Biochemist: The target is a Flavobacteriaceae protein containing a co-chaperone DjlA N-terminal domain: MKFNLAEKIAIVKAIDEVILADGYASQSELIFLSQLMEMLKFDSTLIEEARKTTGNEGLSIIKAMPDDKKKTLIVLLQEMAKADGKVDDNEIELIQQIISYIGVFRD

The starting binder is a nanobody, numbered sequentially along its chain: QVQLQESGGGLVQAGGSLRLSCAASGNVDDNFWFGWYRQAPGKEREFVAGILRGRTNYADSVKGRFTISRDNAKNTVYLQMNSLKPEDTAVYYCAALDLSTGDYYWGQGTQVTVSS

This is the structural model for those sequences.
């Protein structure tokens, strides 16, 4: 994967922000984050670094990413949903929330 | 290679309703996410509503007033906007994201103006 360290931290931060938007993360949302990080081959220590990063800093880094990296992230989210062999309704809803959050800064 | 064409924008009084349409041309399927964004003068473009395989999500500022829907037979996405407020005044953009490729597409935008 071609993401640099700052991009990896920003991606983890953006997803963490989506999960915690209501001030509460469900168990299924935390499992999704763990699975996504495993599929992306992100080091588990990035979670602690992401929590030191503000949401605005993270989104600014994602906005600055080249289009091919943004596309790669989207395709990997879709591949994660397919890896279960079935499309999980909760995963689709969470993926849509992530896309909506990240995609708003795609221009 | 997908093209998006918005329509339905215009001038409406506060409390009124409008329905925006986004016609998609080209090869779209159920792996496409569709969304609406808006940009008010002097502000950043912001998410309004999204739809993927029948599931919807909304920005907090429009929940309960706006409804996104998709007609798969017509390859058209709608945004029903009710109880409009002057704060809803913006250019509304349709967006599409092909989840299989990561390619995304923007429409040209349609102006919505809500007068008091």
């Amino acid at each position: 994967m071609k993401f640099n360290l700052a991009e990896k931290i920003a991606i983890v931060k953006a997803i963490d922000e989506v999960i915690l938007a209501d001030g509460y993360a469900s168990q299924s949302e935390l499992i999704f984050l763990s699975q996504l990080m495993e599929m992306l081959k992100f080091d588990s220590t990035l979670i602690e670094e992401a929590r030191k990063t503000t949401g605005n800093e993270g989104l600014s880094i994602i906005k600055a990413m080249p289009d091919d990296k943004k596309k790669t992230l989207i395709v990997l989210l879709q591949e994660m949903a397919k890896a279960d062999g079935k499309v999980d309704d909760n995963e689709i809803e969470l993926i849509q929330q992530i896309i909506s959050y990240i995609g708003v800064f795609r221009d | 290679q997908v093209q998006l064409q918005e329509s339905g924008g215009g001038l409406v009084q506060a409390g009124g309703s409008l329905r925006l349409s986004c016609a998609a041309s080209g090869n779209v399927d159920d792996n496409f996410w569709f969304g609406w964004y808006r940009q008010a003068p002097g502000k950043e473009r912001e998410f309004v509503a999204g739809i993927l395989r029948g599931r919807t999500n909304y920005a907090d500022s429009v929940k309960g007033r706006f409804t996104i829907s998709r007609d798969n037979a017509k390859n058209t996405v709608y945004l029903q906007m009710n109880s409009l407020k002057p704060e809803d005044t913006a250019v509304y953009y349709c967006a599409a994201l092909d989840l299989s490729t990561g390619d995304y597409y923007w429409g040209q935008g349609t102006q919505v103006t809500v007068s008091s």

All structures and binding effects here are computed, not measured, and may be mistaken.

What happens on changing binder asparagine 31 to tyrosine, tryptophan 33 to glutamine and isoleucine 51 to asparagine?

Structural biologist: Asn31 hydrogen-bonds to target Gln78. Trp33 lies against target Gln96 and Ile99, and both it and the Ile51 backbone hydrogen-bond to Gln96. Predicted affinity is far lower than for the starting design. No reliable pose emerges, but losing the aromatic ring may contribute.

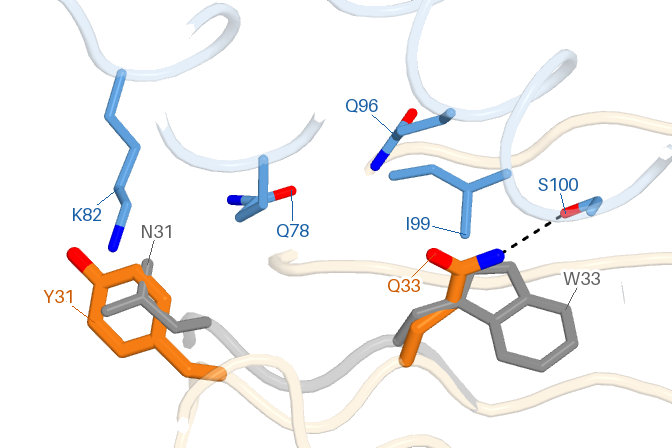
Tryptophan 33 to glutamine and asparagine 31 to tyrosine, old side chains gray and new orange, with target Gln78, Gln96 and Ile99 in blue. Each close-up shows one of several predicted models, with close polar atoms joined by dashes; the description keeps to bonds found in a majority of the models.

Biochemist: What about glycine 50 to glutamate, glycine 102 to arginine and tyrosine 104 to tryptophan?

Structural biologist: Gly50 grazes target Gln96, Gly102 grazes target Lys71, Ile74 and Val75, and Tyr104 rests on target Arg106. This mutant greatly underperforms the start in silico. Its placement is uncertain; perhaps long, charged side chains cannot fit where the glycines sit.

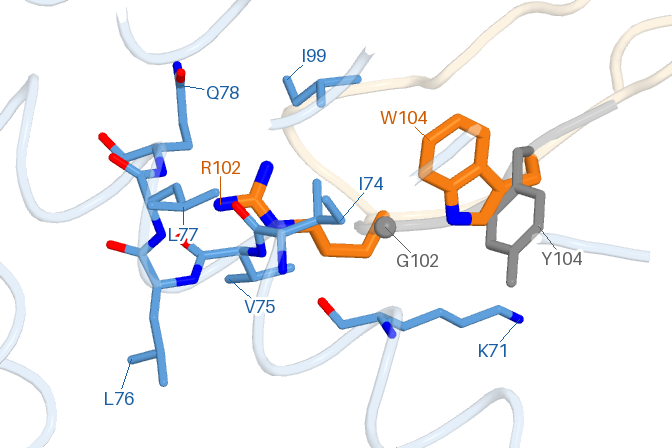
Tyrosine 104 to tryptophan and glycine 102 to arginine, with target Lys71, Ile74 and Val75.

Biochemist: And arginine 55 to phenylalanine, asparagine 57 to methionine and glycine 102 to proline?

Structural biologist: Arg55 forms salt bridges with target Asp89 and Glu93, Asn57 hydrogen-bonds to target Ser100, and Gly102 makes little contact. The replacements are expected to reduce affinity. The new contacts are unclear, though removing those polar interactions could explain it.

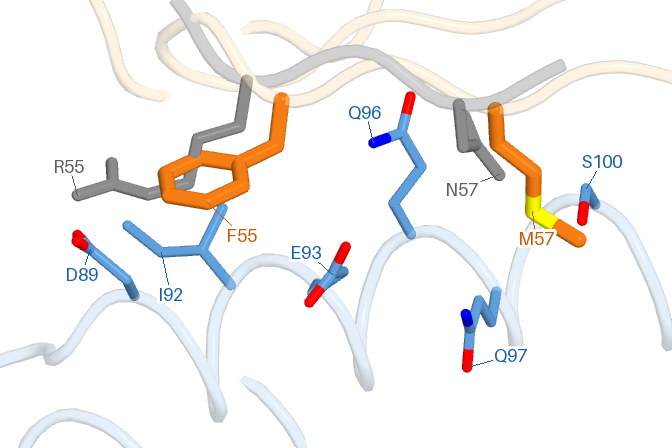
Arginine 55 to phenylalanine and asparagine 57 to methionine, with target Asp89, Glu93 and Ser100.

Biochemist: How does leucine 52 to aspartate fare?

Structural biologist: Leu52, in CDR2, sits against target Ile92 and Gln96. Predicted affinity is lower, with no dependable pose. A carboxylate probably makes a poor neighbour for hydrophobic Ile92.

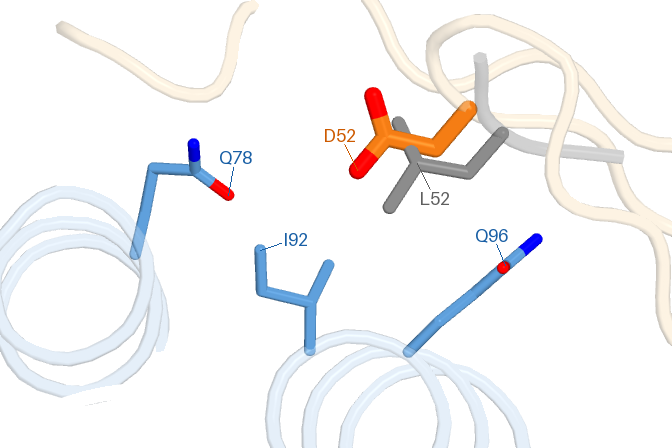
Leucine 52 to aspartate, with target Ile92 and Gln96.

Biochemist: What of isoleucine 51 to valine, threonine 56 to isoleucine and asparagine 57 to proline?

Structural biologist: All three meet target Gln96, Thr56 only faintly, and Asn57 also bonds to target Ser100. Predicted affinity is much lower, so the start remains the best design so far. The geometry is unresolved, but proline may distort the strand while removing a hydrogen bond.

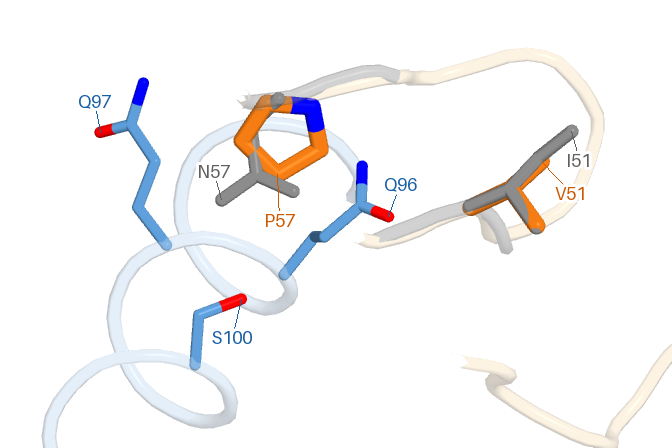
Asparagine 57 to proline and isoleucine 51 to valine, with target Gln96 and Ser100.

Biochemist: And arginine 53 to lysine?

Structural biologist: Arg53 only brushes target Gln78 and Val87. The replacement is expected to enhance affinity and is carried forward. Lys53 settles against target Ile92, perhaps because its slimmer chain fits more easily. Binder Trp33, Tyr37 and Leu97 also gain contact with target Phe105, while Tyr37 leaves target Gly103 and Val104.

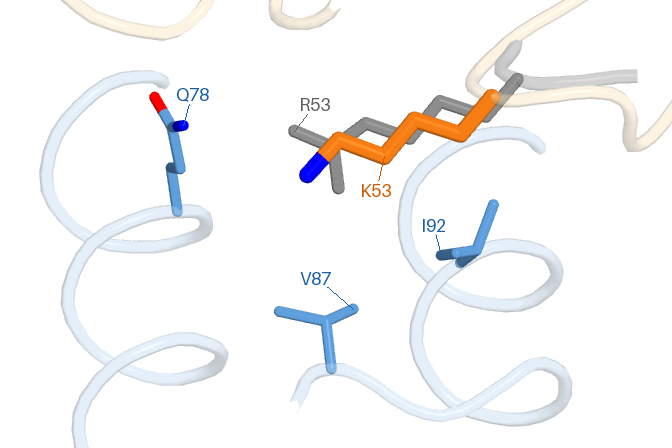
Arginine 53 to lysine, with target Gln78, Val87 and Ile92.

Biochemist: In CDR3, what about alanine 95, leucine 97 and serine 100 each to tryptophan?

Structural biologist: Ala95 and Leu97 touch target Phe105, with Leu97 also reaching Ile74 and Ile99. Binder Ser100 skims target Val75. In silico, this heavily underperforms the best design so far. No convincing pose forms; three bulky rings plausibly overcrowd the interface.

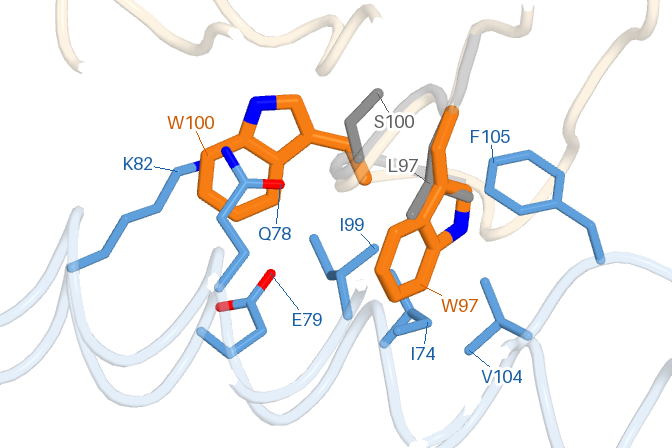
Leucine 97 and serine 100 to tryptophan, with target Ile74, Ile99 and Phe105.

Biochemist: What comes of tryptophan 33 to tyrosine, leucine 52 to tyrosine and arginine 55 to lysine?

Structural biologist: Trp33 contacts target Gln96, Ile99 and Phe105, Leu52 meets target Ile92 and Gln96, and Arg55 pairs with target Asp89 and Glu93. Predicted affinity is far higher, and all three replacements are kept.

Tyr33 preserves the packing but hydrogen-bonds to target Ser100 instead of Gln96. Tyr52 additionally reaches target Ile95, while Lys55 retains only the Asp89 salt bridge. Binder Thr56 gains a backbone hydrogen bond to Gln96, and binder Leu99 picks up target Ile74 and Ile99. Broader hydrophobic coverage may be responsible, though no single replacement can be credited.

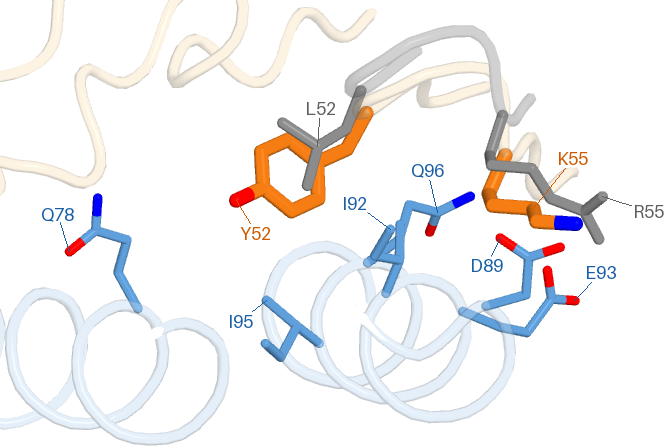
Arginine 55 to lysine and leucine 52 to tyrosine, with target Asp89, Ile92 and Ile95.

Biochemist: And tyrosine 33 to asparagine, isoleucine 51 to leucine and lysine 55 to arginine?

Structural biologist: Tyr33 and Lys55 make the contacts just described, while Ile51 now scarcely meets target Gln96. This combination is expected to reduce affinity sharply, and its pose is doubtful. Since arginine fits position 55 in earlier models, I suspect the missing ring at 33.

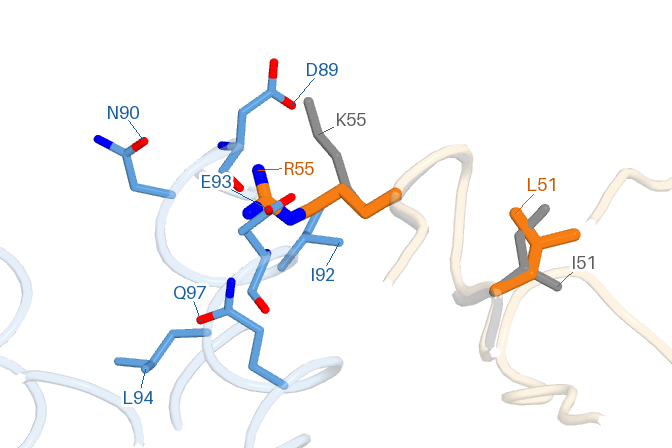
Lysine 55 to arginine and isoleucine 51 to leucine, with target Asp89, Ile92 and Glu93.

Biochemist: How about lysine 53 to isoleucine, lysine 55 to asparagine and threonine 56 to asparagine?

Structural biologist: Both lysines lean on target Ile92, Lys55 pairs with target Asp89, and Thr56's backbone bonds to target Gln96. Predicted affinity is far lower. Without a trustworthy pose, I can only suggest that shorter, neutral side chains serve this acidic stretch poorly.

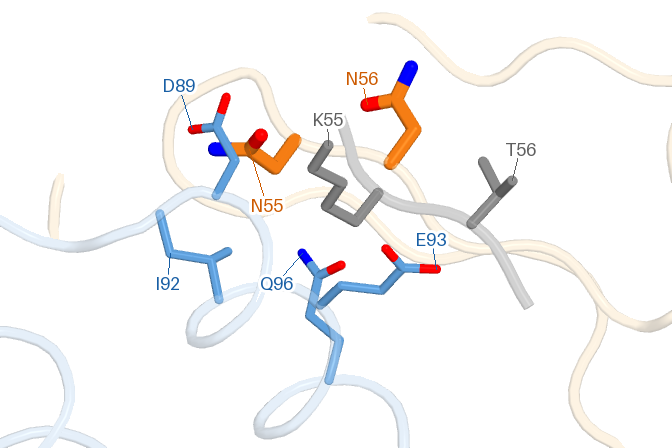
Lysine 55 and threonine 56 to asparagine, with target Asp89, Glu93 and Gln96.

Biochemist: What about alanine 95 to threonine, leucine 97 to phenylalanine and tyrosine 104 to glutamine?

Structural biologist: All three touch target Phe105. Leu97 also nestles among target Ile74, Ile99 and Val104, while Tyr104 hydrogen-bonds to target Asp67 and the Arg106 backbone. The mutant underperforms by a wide margin in silico and cannot be placed reliably. Extra bulk at 95 and 97 may again be the trouble.

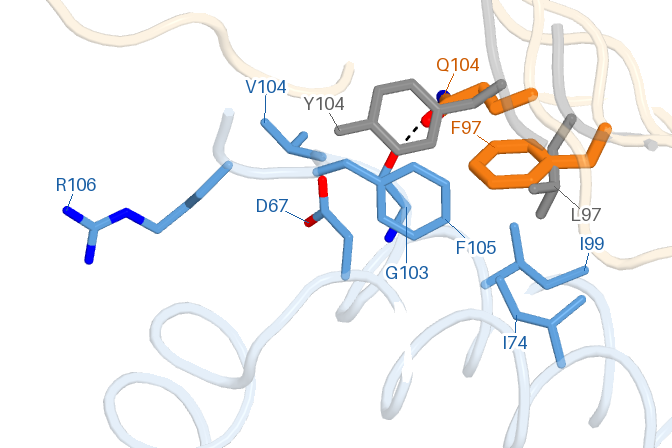
Leucine 97 to phenylalanine and tyrosine 104 to glutamine, with target Asp67, Ile74 and Phe105.

Biochemist: And leucine 99 to threonine, glycine 102 to alanine and tyrosine 104 to serine?

Structural biologist: Leu99 contacts target Ile74, Gln78 and Ile99, Gly102 hardly engages, and Tyr104 spans target Asp67, Phe105 and Arg106. This mutant outperforms in silico and becomes the best design so far.

Thr99 keeps Ile74 and Gln78, Ala102 rests against target Lys71, and Ser104 hydrogen-bonds to the Phe105 backbone. Binder Tyr33 and Tyr37 shift from target Phe105 to Val104, with Tyr37 bonding to its backbone. Smaller residues at 99 and 104 may let the binder reseat, but the three effects cannot be separated.

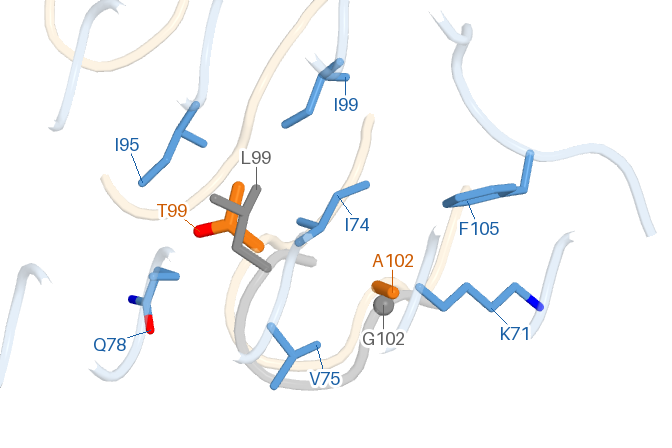
Leucine 99 to threonine and glycine 102 to alanine, with target Lys71, Ile74 and Gln78.

Biochemist: What does aspartate 29 to threonine do?

Structural biologist: Asp29, in CDR1, has no lasting target contact. Predicted affinity is essentially unchanged, so aspartate stays. Threonine makes none either, which probably explains it.

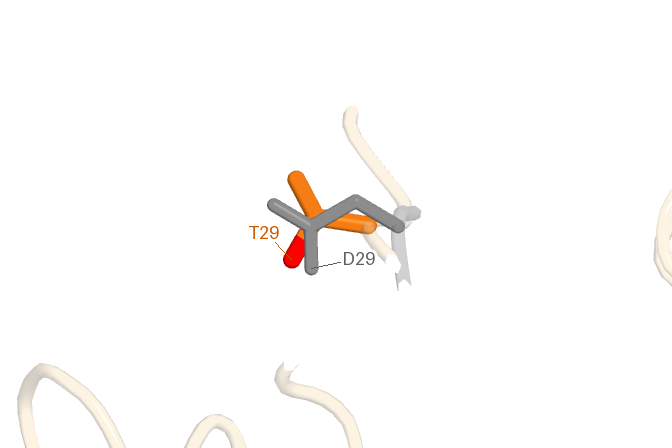
Aspartate 29 to threonine, with no target residue close enough to draw.

Biochemist: And asparagine 31 to phenylalanine, lysine 53 to tyrosine and threonine 99 to aspartate?

Structural biologist: Asn31 bonds to target Gln78, Lys53 touches target Ile92, and Thr99 meets target Ile74 and Gln78. These replacements are expected to reduce affinity greatly. The pose is uncertain, but a lost hydrogen bond and a charge beside Ile74 could both contribute.

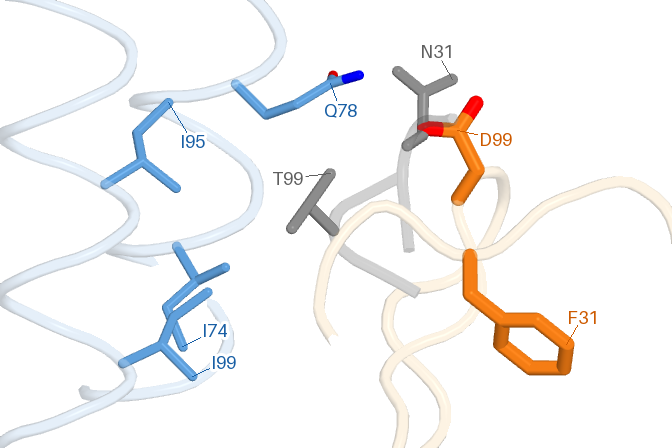
Threonine 99 to aspartate and asparagine 31 to phenylalanine, with target Ile74 and Gln78.

Biochemist: What of tyrosine 33 to leucine, alanine 95 to glycine and serine 100 to asparagine?

Structural biologist: Tyr33 covers target Ile99 and Val104 and bonds to target Ser100. Ala95 also touches Val104, while binder Ser100 grazes target Val75 and Gln78. Predicted affinity is much lower, with no clear pose. Losing the ring, its hydroxyl and alanine's methyl probably loosens the fit.

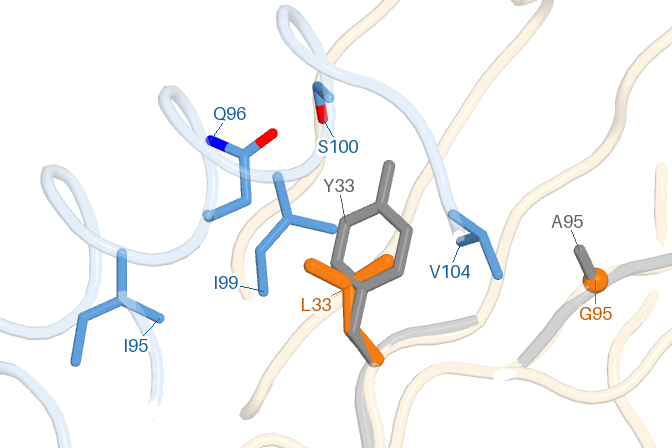
Tyrosine 33 to leucine and alanine 95 to glycine, with target Ile99, Ser100 and Val104.

Biochemist: How about aspartate 30 to serine?

Structural biologist: Asp30 does not consistently reach the target. The mutant performs about equally in silico and is not kept. Serine also stays unengaged, so there is presumably little to gain or lose.

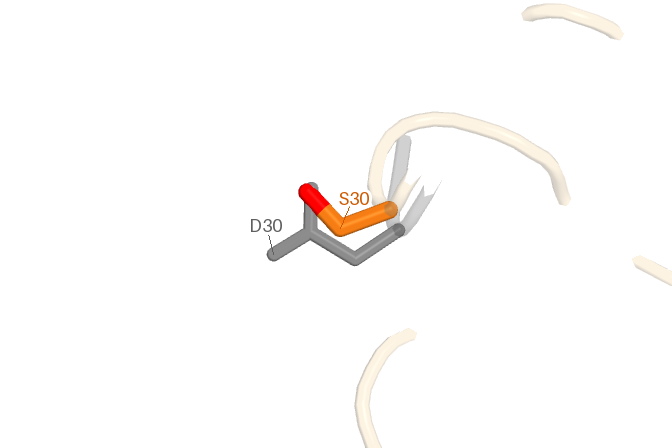
Aspartate 30 to serine, with no target residue within drawing range.

Biochemist: And lysine 55 to histidine?

Structural biologist: Lys55 forms a salt bridge with target Asp89 and lies along target Ile92 and Gln96. Predicted affinity is about the same, so lysine stays. His55 keeps the packing and hydrogen-bonds to target Asp89 and Glu93, which may offset the lost salt bridge.

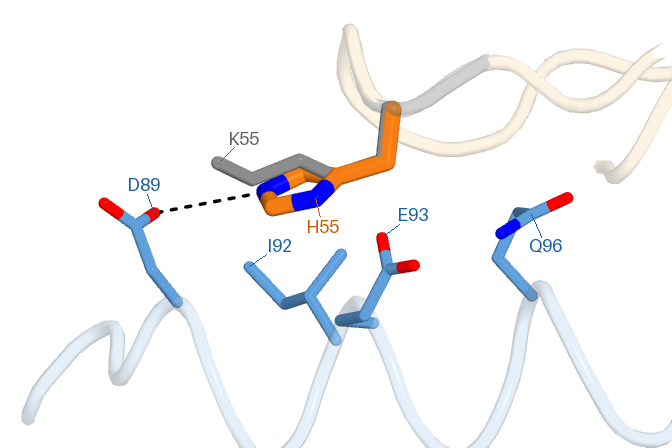
Lysine 55 to histidine, with target Asp89, Ile92, Glu93 and Gln96.

Biochemist: Which design is best overall?

Structural biologist: The one carrying Tyr33, Tyr52, Lys53, Lys55, Thr99, Ala102 and Ser104. Its interface is confidently modelled, and its predicted affinity is far higher than the start's: QVQLQESGGGLVQAGGSLRLSCAASGNVDDNFYFGWYRQAPGKEREFVAGIYKGKTNYADSVKGRFTISRDNAKNTVYLQMNSLKPEDTAVYYCAALDTSTADSYWGQGTQVTVSS

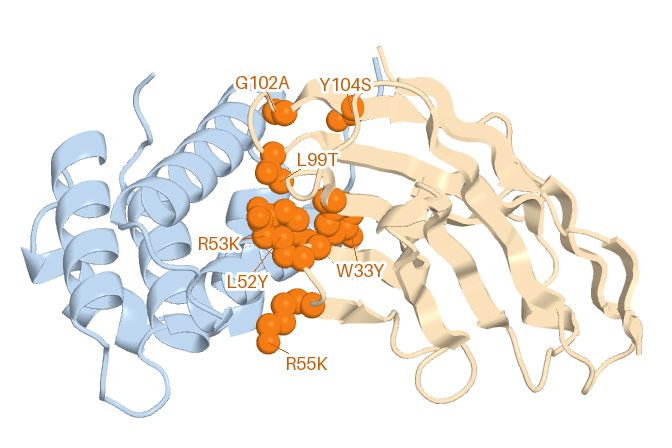
The final complex, target pale blue and binder pale orange, with side chains that differ from the start as orange spheres.

Biochemist: So what does this target want from a binder?

Structural biologist: The predictions favor hydrophobic packing edged with polar bonds. Binder Tyr33 and Leu97 cover target Ile99 and Val104, with small Ala95 alongside, while binder Tyr52 and Lys53 cover target Ile92. Position 55 suits a partner for target Asp89, such as lysine or histidine, and Asn31 and Asn57 offer polar side chains to target Gln78 and Ser100. Compact residues at binder 99, 102 and 104 are favored as a set.

The predictions argue against aspartate at binder 52. Less certainly, because these replacements come in combinations, they also disfavor losing the ring at 33, bulk at 95 and 97, proline at 57 or 102, and aspartate at 99.